Designing a nanobody against a Mucilaginibacter LytTr domain

An aspartate sits where a strand of the target gives way to a short loop, its carboxylate available for hydrogen bonds beside a stretch of hydrophobic side chains. The target is a LytTr DNA-binding domain-containing protein from Mucilaginibacter, and the binder was a 118-residue nanobody. All structures and binding effects described here were computed, and none was measured.

Target sequence: MKQLLNFGTDFSLGAEPDNKKIRLVIYKKDLELVCRKTTLMEIKRFLDSTEEKLFKGRLQLLKDHDHILIKAKNEVAGITTRQALYNYLASVS

Starting nanobody: QVQLQESGGGLVQAGGSLRLSCAASAASFGISPAGWYRQAPGKERAAAAAALSRGRTYAADSVKGRFTISRDNAKNTVYLQMNSLKPEDTAVYYCAANDPGRPAWAYWGQGTQVTVSS

Folding the sequences together gives this model.
Amino acid sequence: MKQLLNFGTDFSLGAEPDNKKIRLVIYKKDLELVCRKTTLMEIKRFLDSTEEKLFKGRLQLLKDHDHILIKAKNEVAGITTRQALYNYLASVS
Amino acid sequence: QVQLQESGGGLVQAGGSLRLSCAASAASFGISPAGWYRQAPGKERAAAAAALSRGRTYAADSVKGRFTISRDNAKNTVYLQMNSLKPEDTAVYYCAANDPGRPAWAYWGQGTQVTVSS
């Protein structure tokens, strides 16, 4: 079963296994808006660091303390917490 | 439990300014992320601006440079300063706040109407 991380908006985040990587997907009203291939290791390093931004493209994670703002193209998709993102990614891997 | 109350909406001429307020009941509101969303007639609700807990802010491209989000922690209030208003800014504006224990915007205000006449 595919579980999504919901933001309380029209957006949600999905993570799909892709060989040794994962495919992060932002959906808007159940349609794929953007995606990004990455690794759990890369995301974990970001969450554990003082870096404020992960990814440079159409999907960006912007961190301020324990909160992470998800930006998809030119829209704020939503906000989550470091712990919630950790837990979600663990549940799908 | 957080309750959010928006105020400051109304009718304004194009090129004008308006300041929206969102008062929160919870003492911890000032450390939680806050955001302003808007829903224009016939469109889906979309983010206009957001502020993270340490003052980092984001604005939609359509309002960047014109809208500024700020907060007054002593009053437990978040503001949206809207300058150089355009008719396309006409919408119901909603305040949203995060619950620290949840991964989503947990609290929403009732909305305040902003109408920009040409």

Numbering runs sequentially along each chain, with no antibody scheme. The aspartate is the target's D64. In the starting model, the binder's CDR2 lay against it and the nearby L69 and V76, CDR1 touched the target's H67 and I79, and CDR3 reached from I79 to the loop around F7. Each candidate was made from, and compared with, the best design so far, called the incumbent.

The first candidate combined P to T at position 33 with A to R at position 50, and the predicted outcome was a loss. In CDR1, P33 had rested on the target's H67 and I79, while A50 in CDR2 had grazed the target's L69. The variant could not be placed reliably. A long, charged arginine may have fitted poorly beside that leucine, though the threonine could also have been responsible.

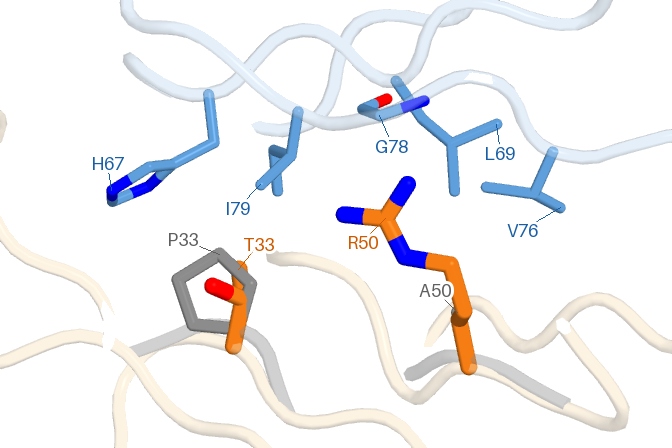
Close-up of P to T at 33 and A to R at 50, laid onto the earlier pose near target H67, L69 and I79, with old side chains gray, new ones orange and target residues blue. Here and below, any dashes link polar atoms that lie close in one sampled model; the text counts only contacts that most of the models share.

For R to M at position 56 with P to N at position 103, the computed binding call was essentially unchanged. In CDR2, methionine gave up a salt bridge to the target's E52 but packed along E52, L62, K63 and D64, and the binder's backbone at 55 and 56 gained hydrogen bonds to D64. In CDR3, asparagine lost proline's contact with the target's L5, kept T80 and A84, and hydrogen-bonded to T81. These trades may have cancelled, and the incumbent stayed.

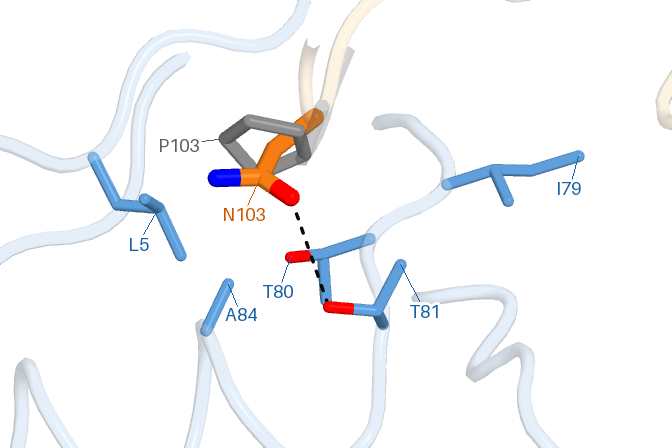
Close-up of P to N at 103, with target L5, T80, T81 and A84.

Together, L to R at position 52, R to K at position 54 and A to L at position 104 were predicted to reduce affinity. The binder's L52 had packed on the target's D64 and I79, its R54 on D64 and H65, and its A104 on F7. No dependable pose emerged, so the three edits could not be judged separately.

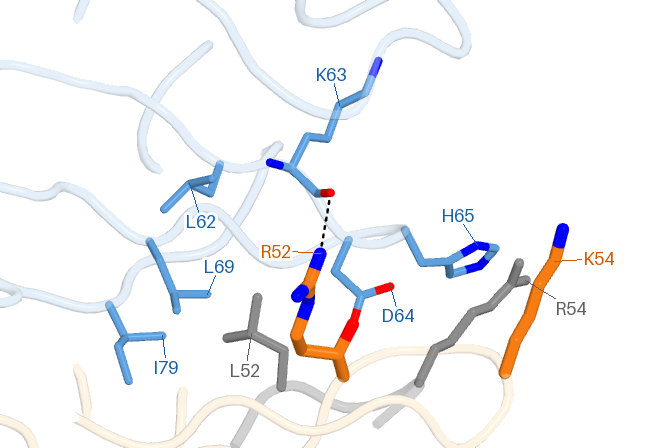
Close-up of L to R at 52 and R to K at 54, with target D64, H65 and I79.

The candidate with L to N at position 52 and G to L at position 55 was expected to bind worse than the incumbent. Its placement was uncertain. Asparagine made a hydrophobic contact polar, while leucine replaced a flexible CDR2 glycine at the edge of the target's D64, and either might have unsettled the loop.

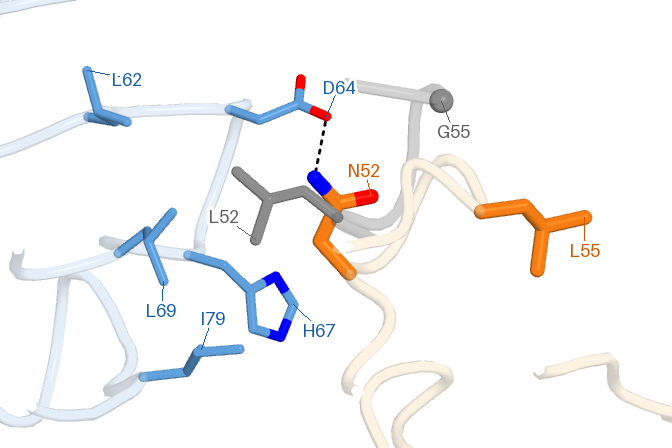
Close-up of L to N at 52 and G to L at 55, with target D64, L69 and I79.

With L to P at position 52 and W to R at position 105, the modelled binder held the target less firmly. W105 in CDR3 had packed on the target's I79 and shared a backbone hydrogen bond with F7. Two hydrophobic contacts were altered at once, and no convincing complex was found.

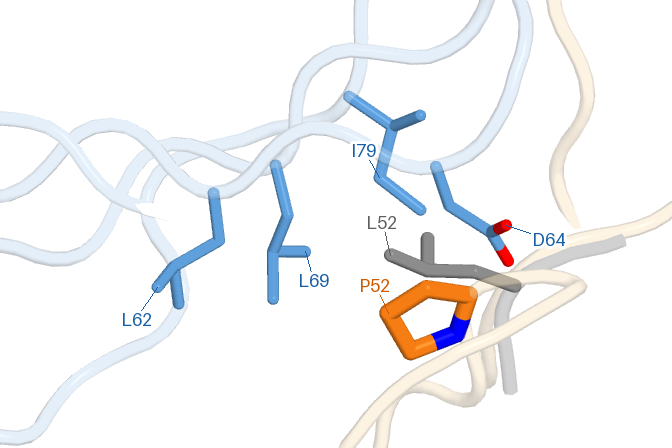
Close-up of L to P at 52, with target D64, L69 and I79.

Introduced alone, A to G at position 104 was a predicted improvement. Alanine had packed on the target's F7, whereas glycine formed a backbone-to-backbone hydrogen bond with I79. Dropping the methyl group probably let CDR3 approach that strand more closely, or take a shape that suited it. This candidate became the incumbent.

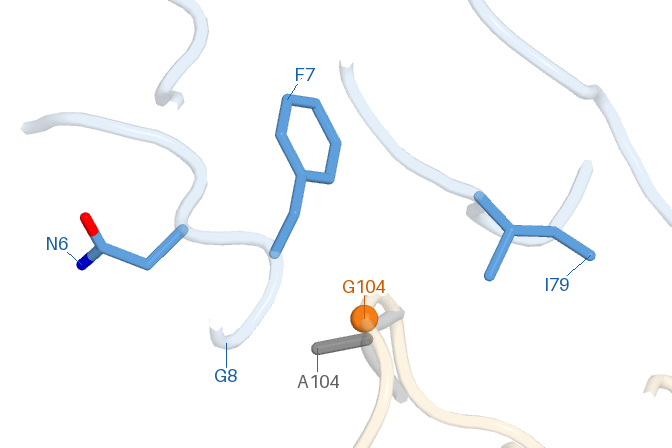
Close-up of A to G at 104, with target F7 and I79.

The computed outcome for R to T at position 54 with R to Y at position 102 was a loss. Threonine still hydrogen-bonded to the target's D64 and touched H65, but in CDR3, where arginine had brushed the target's T81, tyrosine found no lasting partner. The binder's S53 and R56 lost hydrogen bonds to H67 and D64 respectively, which new packing elsewhere apparently did not offset.

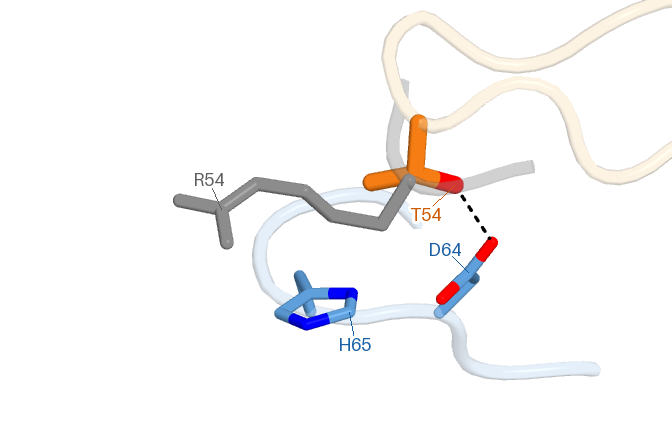
Close-up of R to T at 54, with target D64 and H65.

For G to N at position 55 with R to F at position 56, the predicted call was improved binding. Phenylalanine kept the packing on the target's L62 and D64 but gave up the E52 salt bridge, and both positions lost backbone hydrogen bonds to D64. The binder's S53 switched its hydrogen bond from H67 to D64, and its L52 shifted from I79 to H67. An aromatic ring may suit L62, although the contacts did not clearly explain the gain. Both edits entered the incumbent.

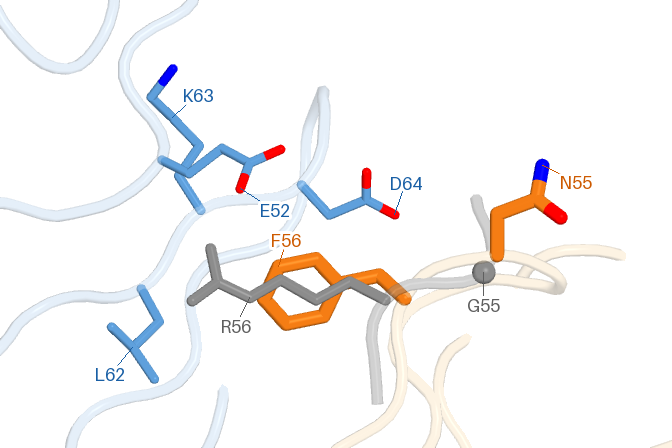
Close-up of G to N at 55 and R to F at 56, with target E52, L62 and D64.

The set of P to F at position 33, N to G at position 98 and R to S at position 102 sharply reduced predicted affinity. Phenylalanine still touched the target's H67 and I79, and serine, like arginine, only skimmed T81. Glycine removed the packing of CDR3's N98 on I79. That lost contact or the bulk at 33 may have been costly.

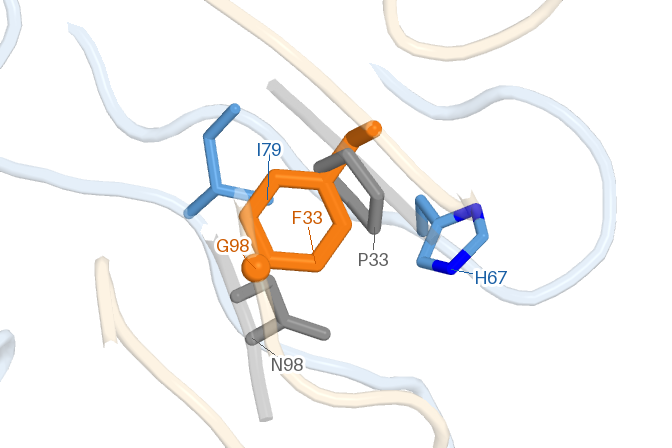
Close-up of P to F at 33 and N to G at 98, with target H67 and I79.

Relative to the incumbent, L to Y at position 52 with G to D at position 101 was expected to bind far worse. The binder's L52 had nestled among the target's D64, H67 and L69, and G101 in CDR3 had lain at the fringe of T81. The model settled on no clear pose, leaving both the larger ring and the new charge as suspects.

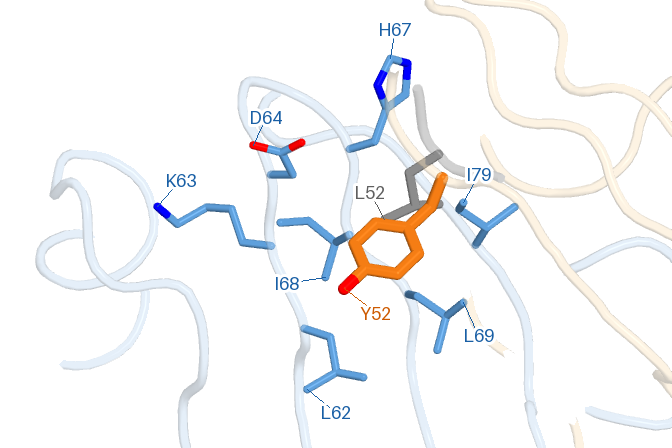
Close-up of L to Y at 52, with target D64, H67 and L69.

With P to R at position 33 alone, the binder was predicted to hold the target much less firmly. Proline's seat on the target's H67 and I79 gave way to an unresolved placement. Here the cause was a single edit, suggesting that this spot could not accommodate a long, charged side chain.

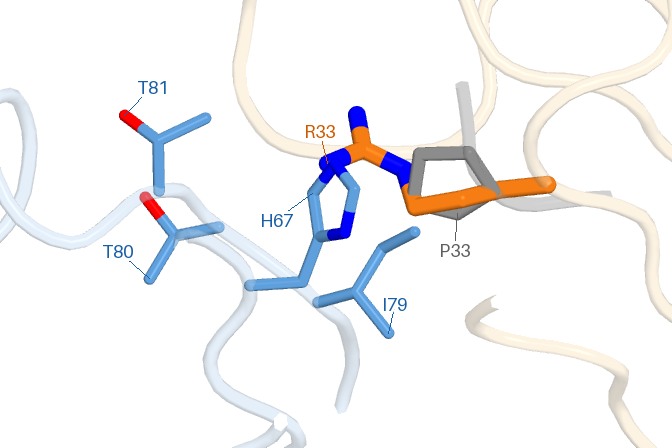
Close-up of P to R at 33, with target H67 and I79.

Introduced together, P to I at position 33, S to Q at position 53 and Y to I at position 58 were a large predicted setback. I33 kept proline's partners, and Q53 bonded to the target's D64 through its backbone. In CDR2, I58 retained the target's L69 and V76 but no longer reached K71, and the binder's L52 left H67. Lost reach at 58 or crowding at 33 could have outweighed the contacts gained elsewhere.

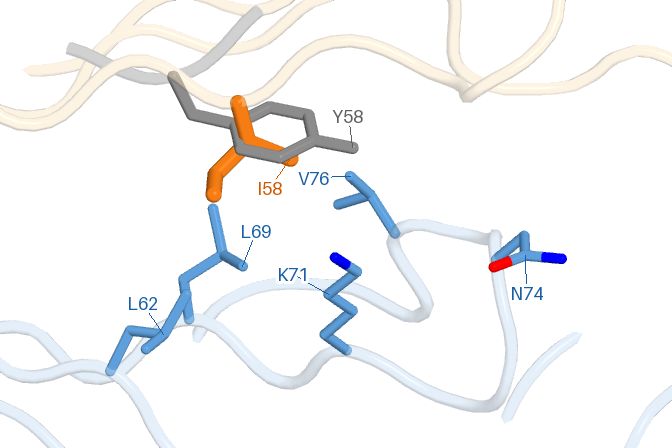
Close-up of Y to I at 58, with target L69, K71 and V76.

The modelled outcome for P to L at position 33 with F to W at position 56 was a heavy loss. Leucine still met the target's H67 and I79. Tryptophan kept D64 but moved from L62 to L69, and the binder's S53 lost its hydrogen bond to D64. Both replacements were larger, so overfilling was plausible at either place.

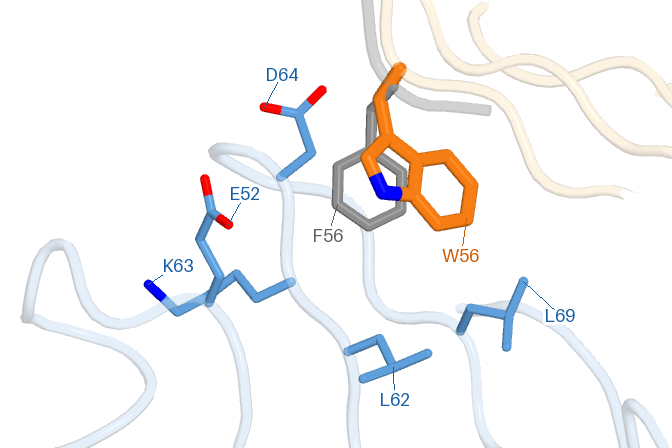
Close-up of F to W at 56, with target L62, D64 and L69.

For Y to R at position 58 with W to F at position 105, the computed call was greatly weakened binding. The binder's Y58 had covered the target's L69, K71 and V76, and its W105 had lain on I79. No trustworthy pose remained. Arginine would bring positive charge near K71, and phenylalanine offers less surface than tryptophan, so either could have hurt.

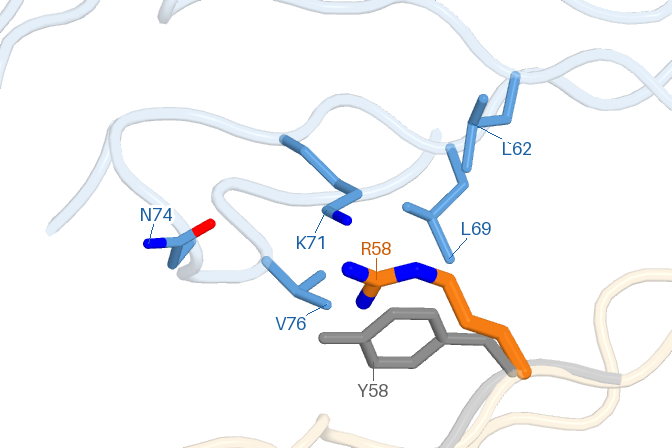
Close-up of Y to R at 58, laid onto the earlier pose, with target L69, K71 and V76.

The combination of S to Q at position 53, R to Y at position 54 and F to Y at position 56 enhanced predicted affinity. Where serine had bonded only to the target's D64, glutamine reached along H65, D66 and H67, hydrogen-bonding to H67 and the D66 backbone. Y54 packed on H65, where arginine had by then lost steady contact, and Y56 added L69 to its packing on L62 and D64. The binder's backbone from 53 through 56 now bonded to D64, probably cradling the carboxylate much as loops often cradle anions. All three edits were carried forward.

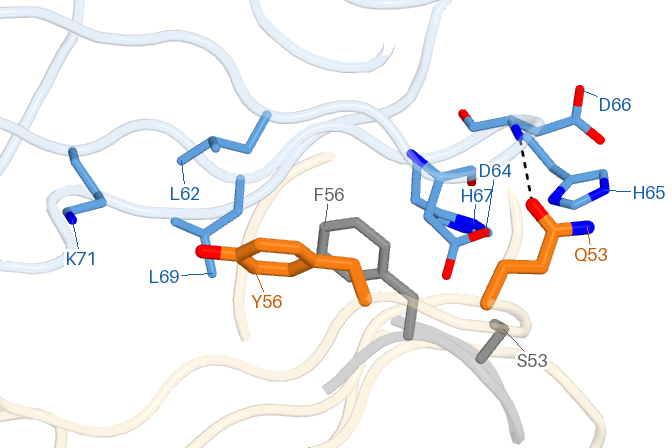
Close-up of S to Q at 53 and F to Y at 56, with target L62, D64, D66, H67 and L69.

Against this incumbent, P to N at position 103 with G to S at position 104 was expected to bind much worse. Asparagine again lost the target's L5, and serine packed on F7 in place of glycine's backbone bond to I79. The binder's L52 and Y58 also lost H67 and K71 respectively. Since N103 had appeared in a neutral candidate, suspicion fell more on the serine, without proof.

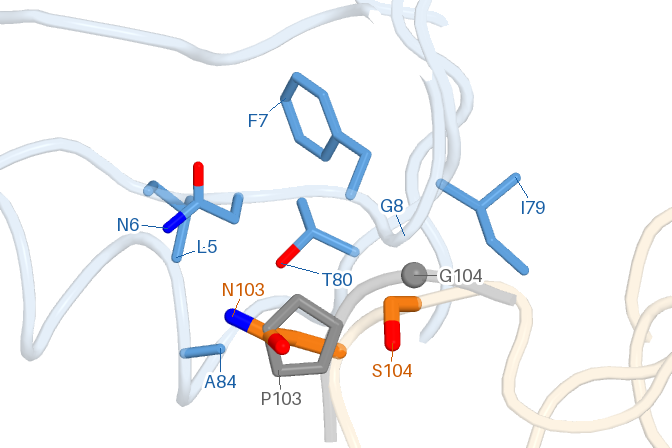
Close-up of P to N at 103 and G to S at 104, with target L5, F7 and I79.

With P to A at position 33 and N to S at position 98, the modelled binder held the target more firmly. Alanine kept the target's I79 but released H67, and serine only grazed I79, where asparagine had packed. The binder's I31 gained a backbone hydrogen bond to H67, and Q53 now bonded to that histidine through its backbone instead of its side chain. Smaller residues may have made room for these bonds. The pair joined the incumbent.

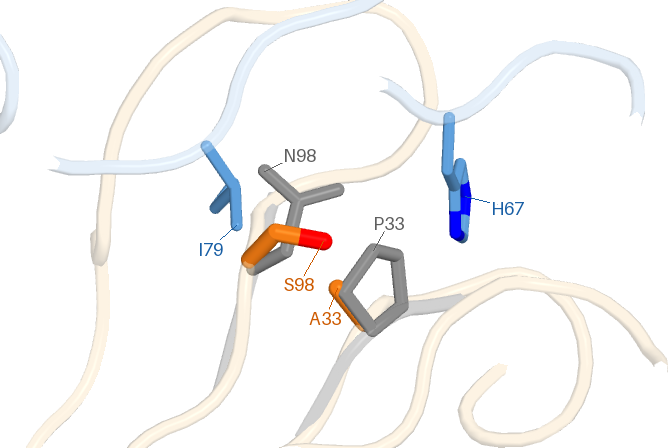
Close-up of P to A at 33 and N to S at 98, with target H67 and I79.

Introduced together, L to N at position 52 and P to A at position 103 were a severe predicted setback. The binder's L52 had packed on the target's D64, H67 and L69, and its P103 on L5, T80 and A84. With less hydrophobic surface at both places, the variant could not be positioned with confidence.

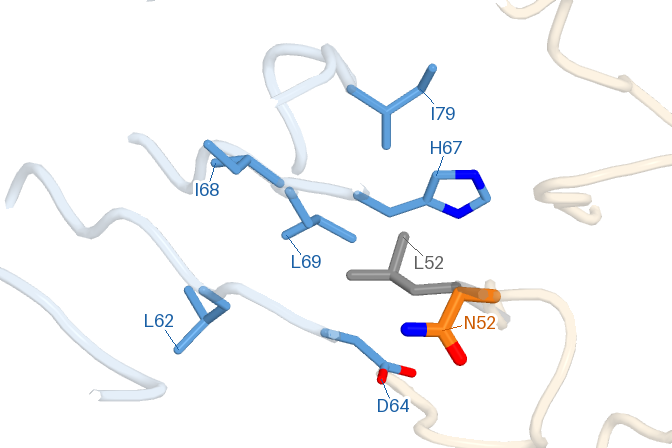
Close-up of L to N at 52, laid onto the earlier pose, with target D64, H67 and L69.

The best design overall was the candidate that introduced A33 and S98, which also carried Q53, Y54, N55, Y56 and G104. Its interface was modelled with confidence, and it was predicted to bind far better than the start.

Final nanobody: QVQLQESGGGLVQAGGSLRLSCAASAASFGISAAGWYRQAPGKERAAAAAALQYNYTYAADSVKGRFTISRDNAKNTVYLQMNSLKPEDTAVYYCAASDPGRPGWAYWGQGTQVTVSS

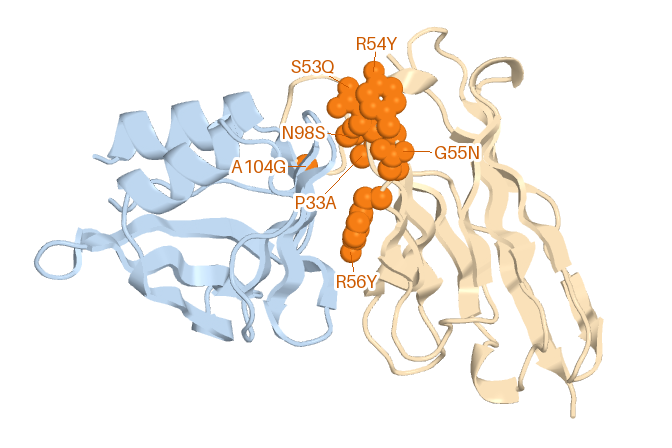
The whole final complex, with the target pale blue, the binder pale orange and side chains that differ from the start as orange spheres.

Taken together, the predictions favored a binder that offered its backbone to this target: positions 53 to 56 to the target's D64, 31 and 53 to H67, 104 to I79 and 105 to F7. Glycine at 104 was the only gain traced to a single edit. The favored side chains were a small one at 33, glutamine at 53 along the target's loop, tyrosine at 54 against H65, and phenylalanine or tyrosine at 56 against L62, where the salt bridge to the target's E52 appeared dispensable.

The predictions also favored keeping the binder's L52 and Y58 over the surface around the target's L69, P103 against L5, T80 and A84, and W105 on I79, although these were only ever changed alongside other edits. The clearest thing to avoid was arginine at 33. With less certainty, the same went for other bulky residues there, any side chain at 104, tryptophan at 56, and charged or polar replacements for the leucine at 52.